Mutating a nanobody against the toxin YoeB

The starting design is a nanobody modelled against YoeB from Streptomyces coelicolor, meeting it with both its framework and its three CDR loops.

Starting design: EVQLLESGGGEVQPGGSLRLSCAASGFTFSKSMMSWYRQAPGKQREWVSTIRSSGKTYYAESVKGRFTISRDNAKNTLYLQMSSLRAEDTAVYYCAKYPPSPGSDDPLDGANLYWGQGTLVTVKP

Target: MRITFTSHGWEDYVHWAESDRKVTKRINRLIADIARDPFKGVGKPEPLKGDLSGYWSRRIDDTHRLVYKPTDDQLVIVQARYHY

Backbone model:
């Protein structure tokens, strides 16, 4: 499965990669599990509602969420910092 | 051009059953991940169920055991069999197709789901 970052998602990822190794490891683990199964697994997968339909989230911690969109053949990471 | 047309909605008594259909065209249906969403009056649209091209299925907790998603690749049709219907299932139901891999490196350039126009399901009190 291909993994794609939007510009915002990449900025968030780079923020963590440069500032917090523990959070980066958590995000990497979440991404690997999403690639295995986008709809079930660790971090309380939740489908987003309303205008965010099609997006899903996993919990990084109490403050931060990993927001992603499964597509036919790739996974799009749109946000990895703050709450949506 | 992707086209999705839902049908099968109507009024039903609590505990009743309905089968929704979504006729699809303009894409390779058999290779596409397909979903049902719904929007109740005054509420945000929410995910109901997804079926992958492999046939693997997923359900929102609120509908597990009552709804069954299925597909007929020969007829390019997605189905939602609803049973044990409750008042909270009243909503407009939408067929949805996830986009293919984007043609650009920026997935936001056309990344929204493709939606049908919806079919209304009303569960009478």
């Amino acid at each position: 499965m291909r993994i794609t970052f939007t510009s915002h998602g990449w900025e968030d990822y780079v923020h963590w990669a440069e500032s917090d190794r523990k959070v980066t490891k958590r995000i990497n683990r979440l991404i690997a599990d999403i690639a295995r199964d986008p709809f079930k697994g660790v971090g309380k997968p939740e489908p987003l509602k309303g205008d965010l339909s099609g997006y899903w989230s996993r919990r990084i911690d109490d403050t931060h969420r990993l927001v992603y969109k499964p597509t036919d053949d790739q996974l799009v990471i749109v946000q990895a910092r703050y709450h949506y | 051009e992707v086209q999705l047309l839902e049908s099968g909605g109507g009024e039903v008594q609590p505990g009743g059953s309905l089968r929704l259909s979504c006729a699809a065209s303009g894409f390779t249906f058999s290779k596409s991940m397909m979903s049902w969403y719904r929007q109740a009056p005054g509420k945000q649209r929410e995910w109901v169920s997804t079926i992958r091209s492999s046939g693997k299925t997923y359900y929102a907790e609120s509908v597990k055991g009552r709804f069954t998603i299925s597909r007929d690749n020969a007829k390019n049709t997605l189905y939602l069999q609803m049973s044990s219907l409750r008042a909270e299932d009243t909503a407009v139901y939408y067929c949805a197709k996830y986009p293919p891999s984007p043609g650009s490196d920026d997935p936001l350039d056309g990344a929204n789901l493709y939606w049908g126009q919806g079919t209304l399901v009303t569960v009478k009190p």

Numbering is sequential along each chain, not by an antibody scheme. Binder framework residues Y37, Q44, R45, E46, W47 and W115 lie along the target stretch from P47 to W56. Binder M33, T50 and Y58 gather around target F39, while in CDR3, K97 forms a salt bridge and P99 a backbone hydrogen bond with target D72. All structures and outcomes here are computed, with nothing measured in a lab. Each design is made from the best so far, the incumbent, and compared with it.

1. What does P102S+D105T in CDR3 do? Prediction: It is computed to be neutral. Binder position 102 gives up its contact with target Q74, and T105 takes it over as the pose shifts. One contact may simply replace the other, and the starting design remains the incumbent.

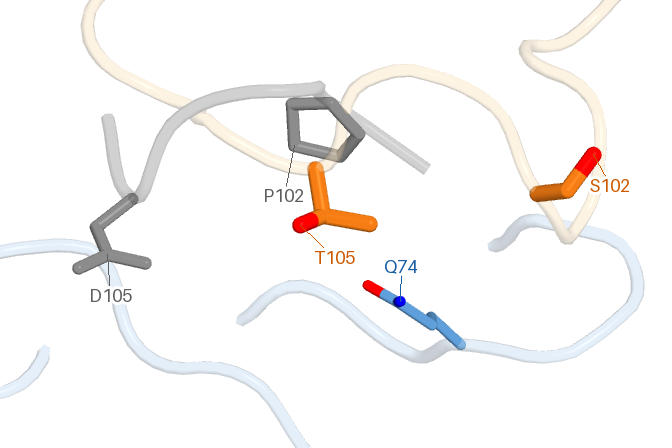
P102S+D105T near target Q74, with the old binder overlaid on the new pose, old side chains gray, new ones orange and target residues blue. Each close-up shows one of several predicted models, with close polar atoms joined by dashes; the text goes by what most predictions agree on, which may be fewer bonds.

2. How does Y98T+A111D, also in CDR3, fare? Prediction: The computed effect is neutral, so neither mutation is kept. Binder Y98 rests against target G54 and P70, whereas the smaller threonine only grazes the surface, and two framework hydrogen bonds disappear. D111 may compensate by contacting target Y55 and forming a salt bridge with K69.

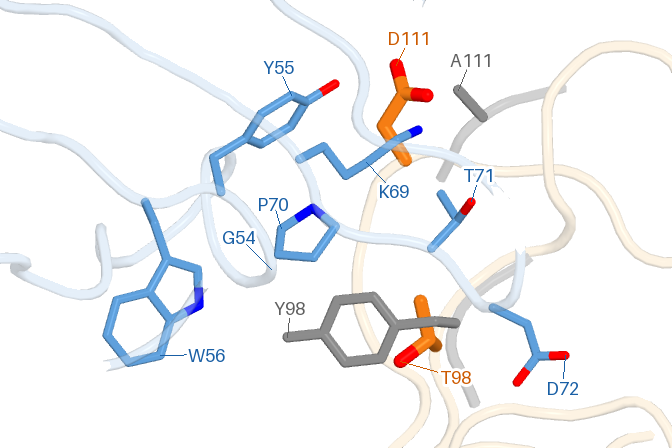
Y98T+A111D with target G54, Y55, K69 and P70.

3. What about K56H+N112R, in CDR2 and CDR3? Prediction: The pair is computed to be unfavorable and is dropped. Histidine loses the salt bridge from binder K56 to target D37, while R112 gains one with target D51. This trade does not clearly explain the decline.

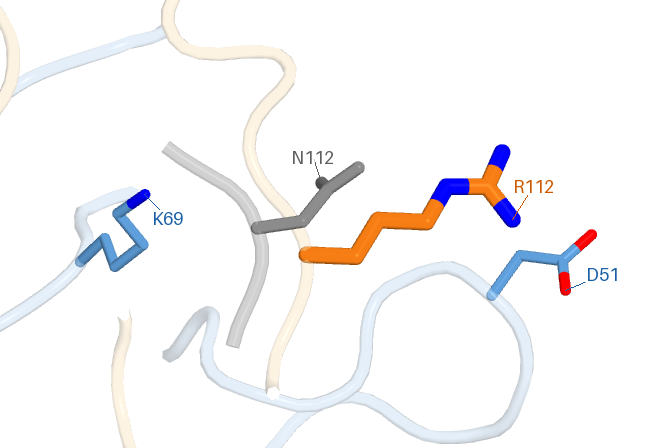
N112R beside target D51 and K69.

4. What follows from Y58K+S101P+P102L, in the same two loops? Prediction: This design is computed to be strongly unfavorable and is discarded. In the incumbent, binder Y58 hydrogen-bonds to target D37 and lies against F39 and K40. Losing that ring could be costly, as could reshaping CDR3 near target Q74, but the mutant cannot be placed reliably and no mutation can be singled out.

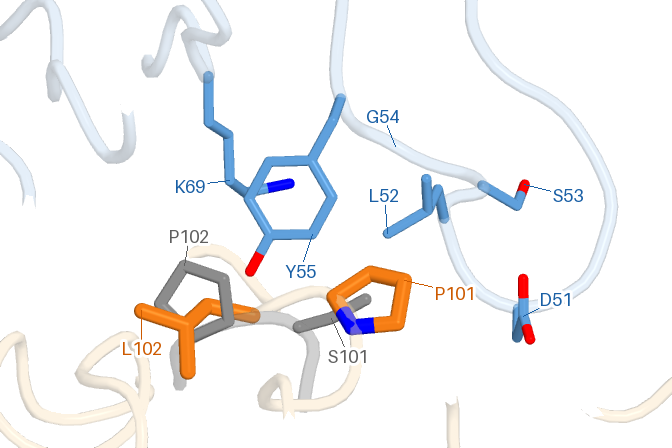
S101P+P102L near target D51 to Y55 and K69, with the old binder overlaid on the new pose.

5. How does M33N+Y98F+P107Y, in CDR1 and CDR3, compare? Prediction: It is computed to be unfavorable, and the incumbent stays. The binder adopts a different pose: N33 lacks methionine's contacts with target F39, T71 and D72, F98 moves to a largely hydrophobic patch around target L52, V67 and V78, and Y107 reaches target Q74 and V76. These contacts apparently do not make up for the original arrangement.

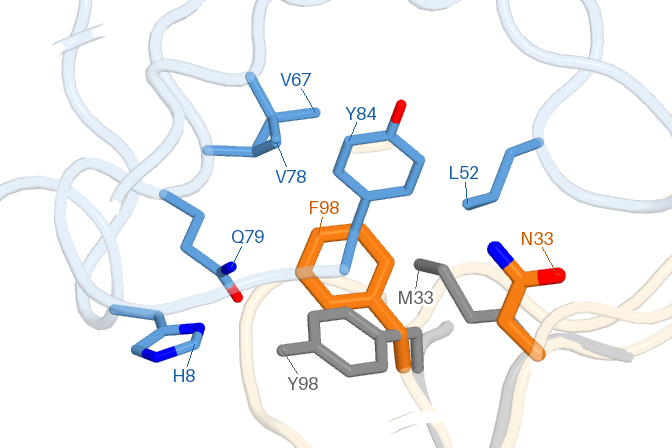
M33N+Y98F near target L52, V67, V78 and Y84, with the old binder overlaid on the new pose.

6. What does Y58F+P107Y, in CDR2 and CDR3, change? Prediction: It is computed to make little difference and is not kept. Binder F58 loses the hydrogen bond to target D37 but still lies against D37 and F39 in a shifted pose, while Y107 finds no lasting partner. The ring at 58 may therefore matter more than its hydroxyl.

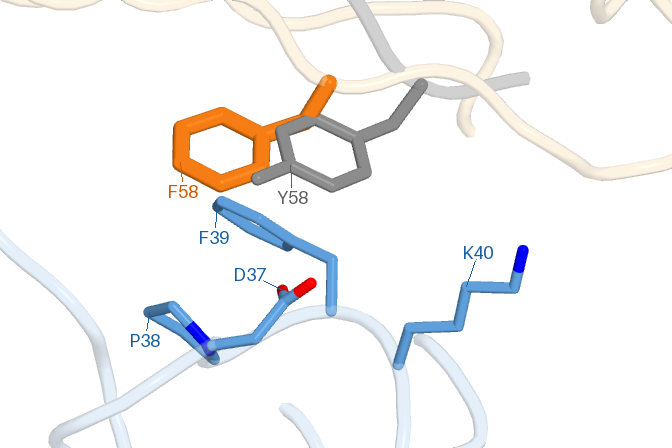
Y58F with target D37, P38, F39 and K40.

7. What happens with P107V+L113Y in CDR3? Prediction: The mutations are computed to be unfavorable and are left behind. Binder P107 has no stable contact, whereas L113 sits against target G54. Tyrosine may be too bulky so close to the target backbone, but the new pose is too uncertain to tell.

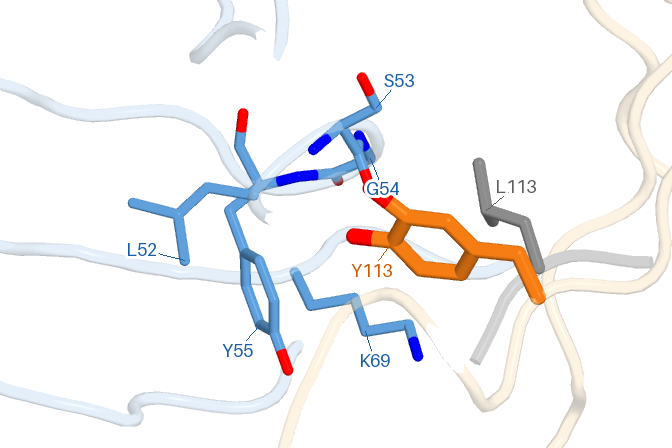
L113Y near target S53, G54 and Y55.

8. What comes of replacing two CDR3 prolines, P100S+P102S? Prediction: The change is computed to be favorable, making this design the incumbent. Binder position 100 only brushes target D72 before and after, and the contact between position 102 and target Q74 fades. Contacts do not explain the gain, though serine may let the loop settle more freely.

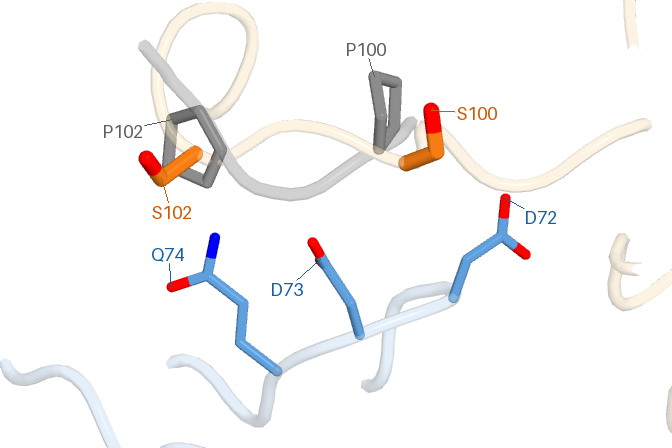
P100S+P102S beside target D72, D73 and Q74.

9. How does R52S+S100P+D105G, in CDR2 and CDR3, perform? Prediction: Computed to be favorable, all three mutations carry forward, including the return to proline. Binder position 52 loses its contact with target F39, P100 has no lasting partner, and G105 merely skims target T6, H8 and V78. Glycine's flexibility might help, but the contacts offer no clear cause.

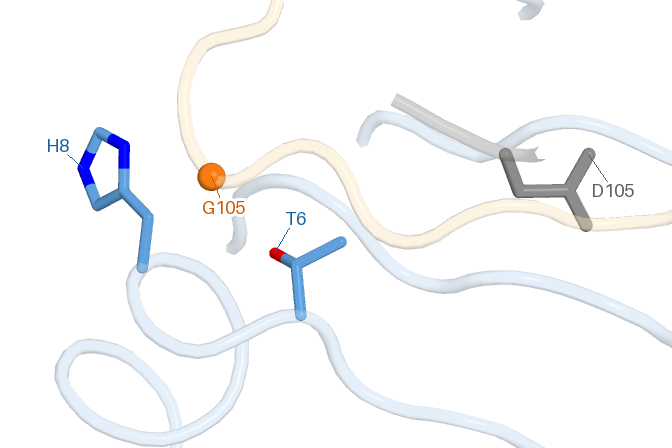
D105G near target T6 and H8, with the old binder overlaid on the new pose.

10. What is the effect of K56S+P107I, in CDR2 and CDR3? Prediction: The pair is computed to be neutral and is not adopted. Binder position 56 again loses its salt bridge to target D37. Binder P107 by now touches target V78 and Q79, and isoleucine instead meets Y55, V67 and V78. Hydrophobic contact may offset the loss, or the bridge may contribute little.

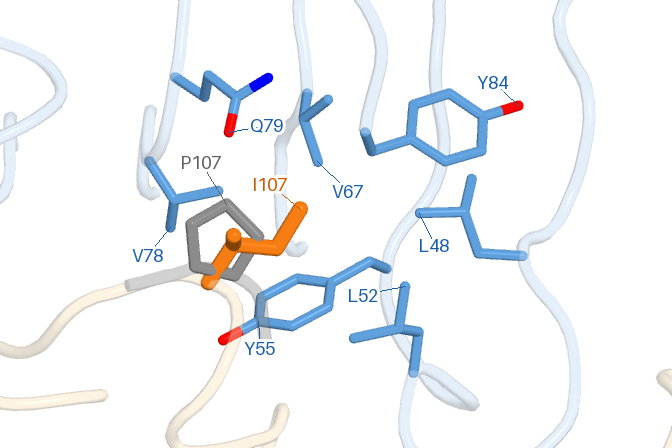
P107I with target Y55, V67, V78 and Q79.

11. Where does M33I+P100S, in CDR1 and CDR3, lead? Prediction: This design is computed to be favorable and becomes the incumbent. Binder I33 gives up target P70 and T71 but keeps the F39 contact and the backbone hydrogen bond to D72. S100 now rests against target D72, and binder P99 regains its backbone bond there. A better fit around D72 is plausible, though neither mutation is tested alone.

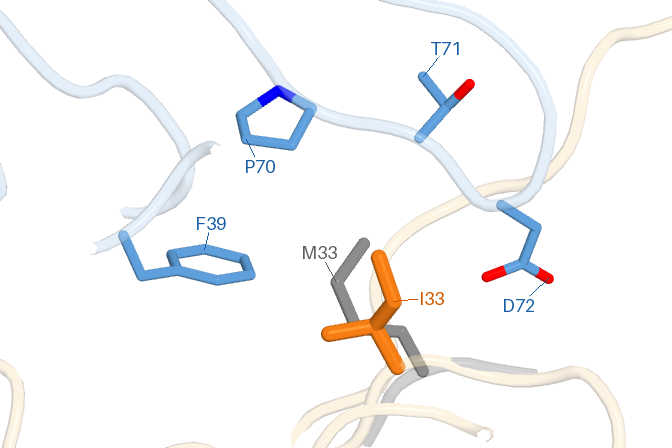
M33I among target F39, P70, T71 and D72.

12. What about S52P+L108F, in CDR2 and CDR3? Prediction: No real change is computed, and the incumbent stands. Binder P52 reaches target F39, which serine does not. F108 lies against target T4 and V76, whereas leucine only grazes T6 and Y55. Added contact evidently need not improve predicted binding.

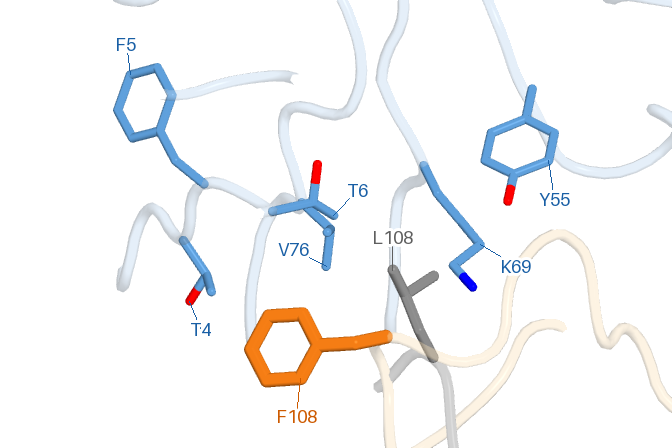
L108F near target T4, T6, Y55 and V76.

13. How does G105T+L108F in CDR3 turn out? Prediction: It is computed to be probably unfavorable and is not kept. Binder F108 settles against target T6 and V76, while position 105 has no stable contact either way. Threonine might restrict a turn that glycine allows, but the contacts themselves show no cause.

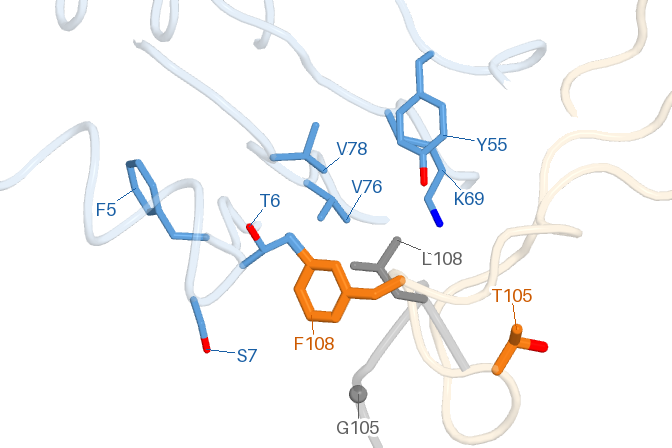
G105T+L108F with target T6, V76 and V78.

14. And G105T+L108F+D109S, all in CDR3? Prediction: The combination is computed to be neutral, leaving the incumbent in place. Binder T105 still has no partner, F108 meets target T6 and S7, and S100 loses target D72. S109 brushes target Y55, whereas aspartate has no lasting contact. Comparison with design 13 tentatively suggests that D109S offsets a cost of the other two mutations.

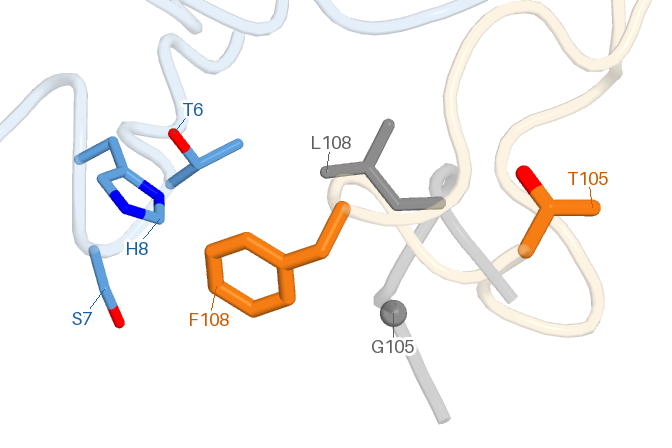
G105T+L108F near target T6, S7 and H8, with the old binder overlaid on the new pose.

The best overall is design 11, which carries M33I+R52S+P100S+P102S+D105G. It is computed to be far more favorable than the start, with a confidently predicted interface.

Final design: EVQLLESGGGEVQPGGSLRLSCAASGFTFSKSIMSWYRQAPGKQREWVSTISSSGKTYYAESVKGRFTISRDNAKNTLYLQMSSLRAEDTAVYYCAKYPSSSGSGDPLDGANLYWGQGTLVTVKP

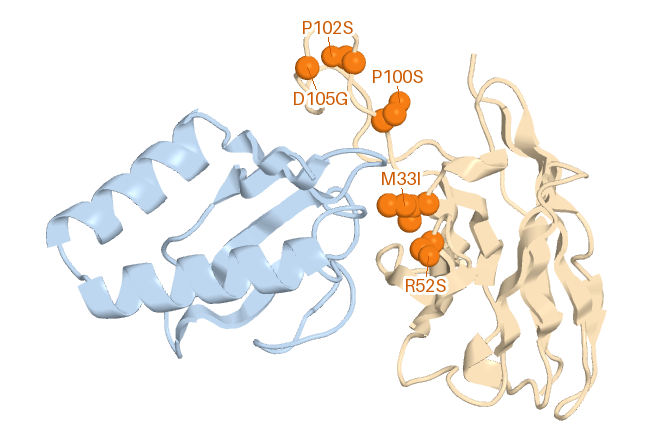
The final complex, with the target pale blue, the binder pale orange and side chains that differ from the start as orange spheres.

What does YoeB want from a binder? The predictions favor hydrophobic and aromatic side chains around target F39, supplied by binder I33, Y58 and Y98 alongside T50. At target D72 they favor a positive charge, binder K97, with backbone hydrogen bonds from positions 33 and 99. The unchanged framework covers the target stretch from P47 to W56, using aromatic Y37, W47 and W115, and pairing acidic E46 with target K49.

In CDR3, the favored combination has small residues at 100, 102 and 105, proline at 107 by target K69 and Q74, polar N112 bonding to target D51 and Y55, and leucine at 113. The predictions discourage the combinations that put lysine at 58, asparagine at 33, arginine at 112 or tyrosine at 113, although none of these mutations is isolated. Larger hydrophobic side chains at 107 or 108 bring no computed gain in any design tried.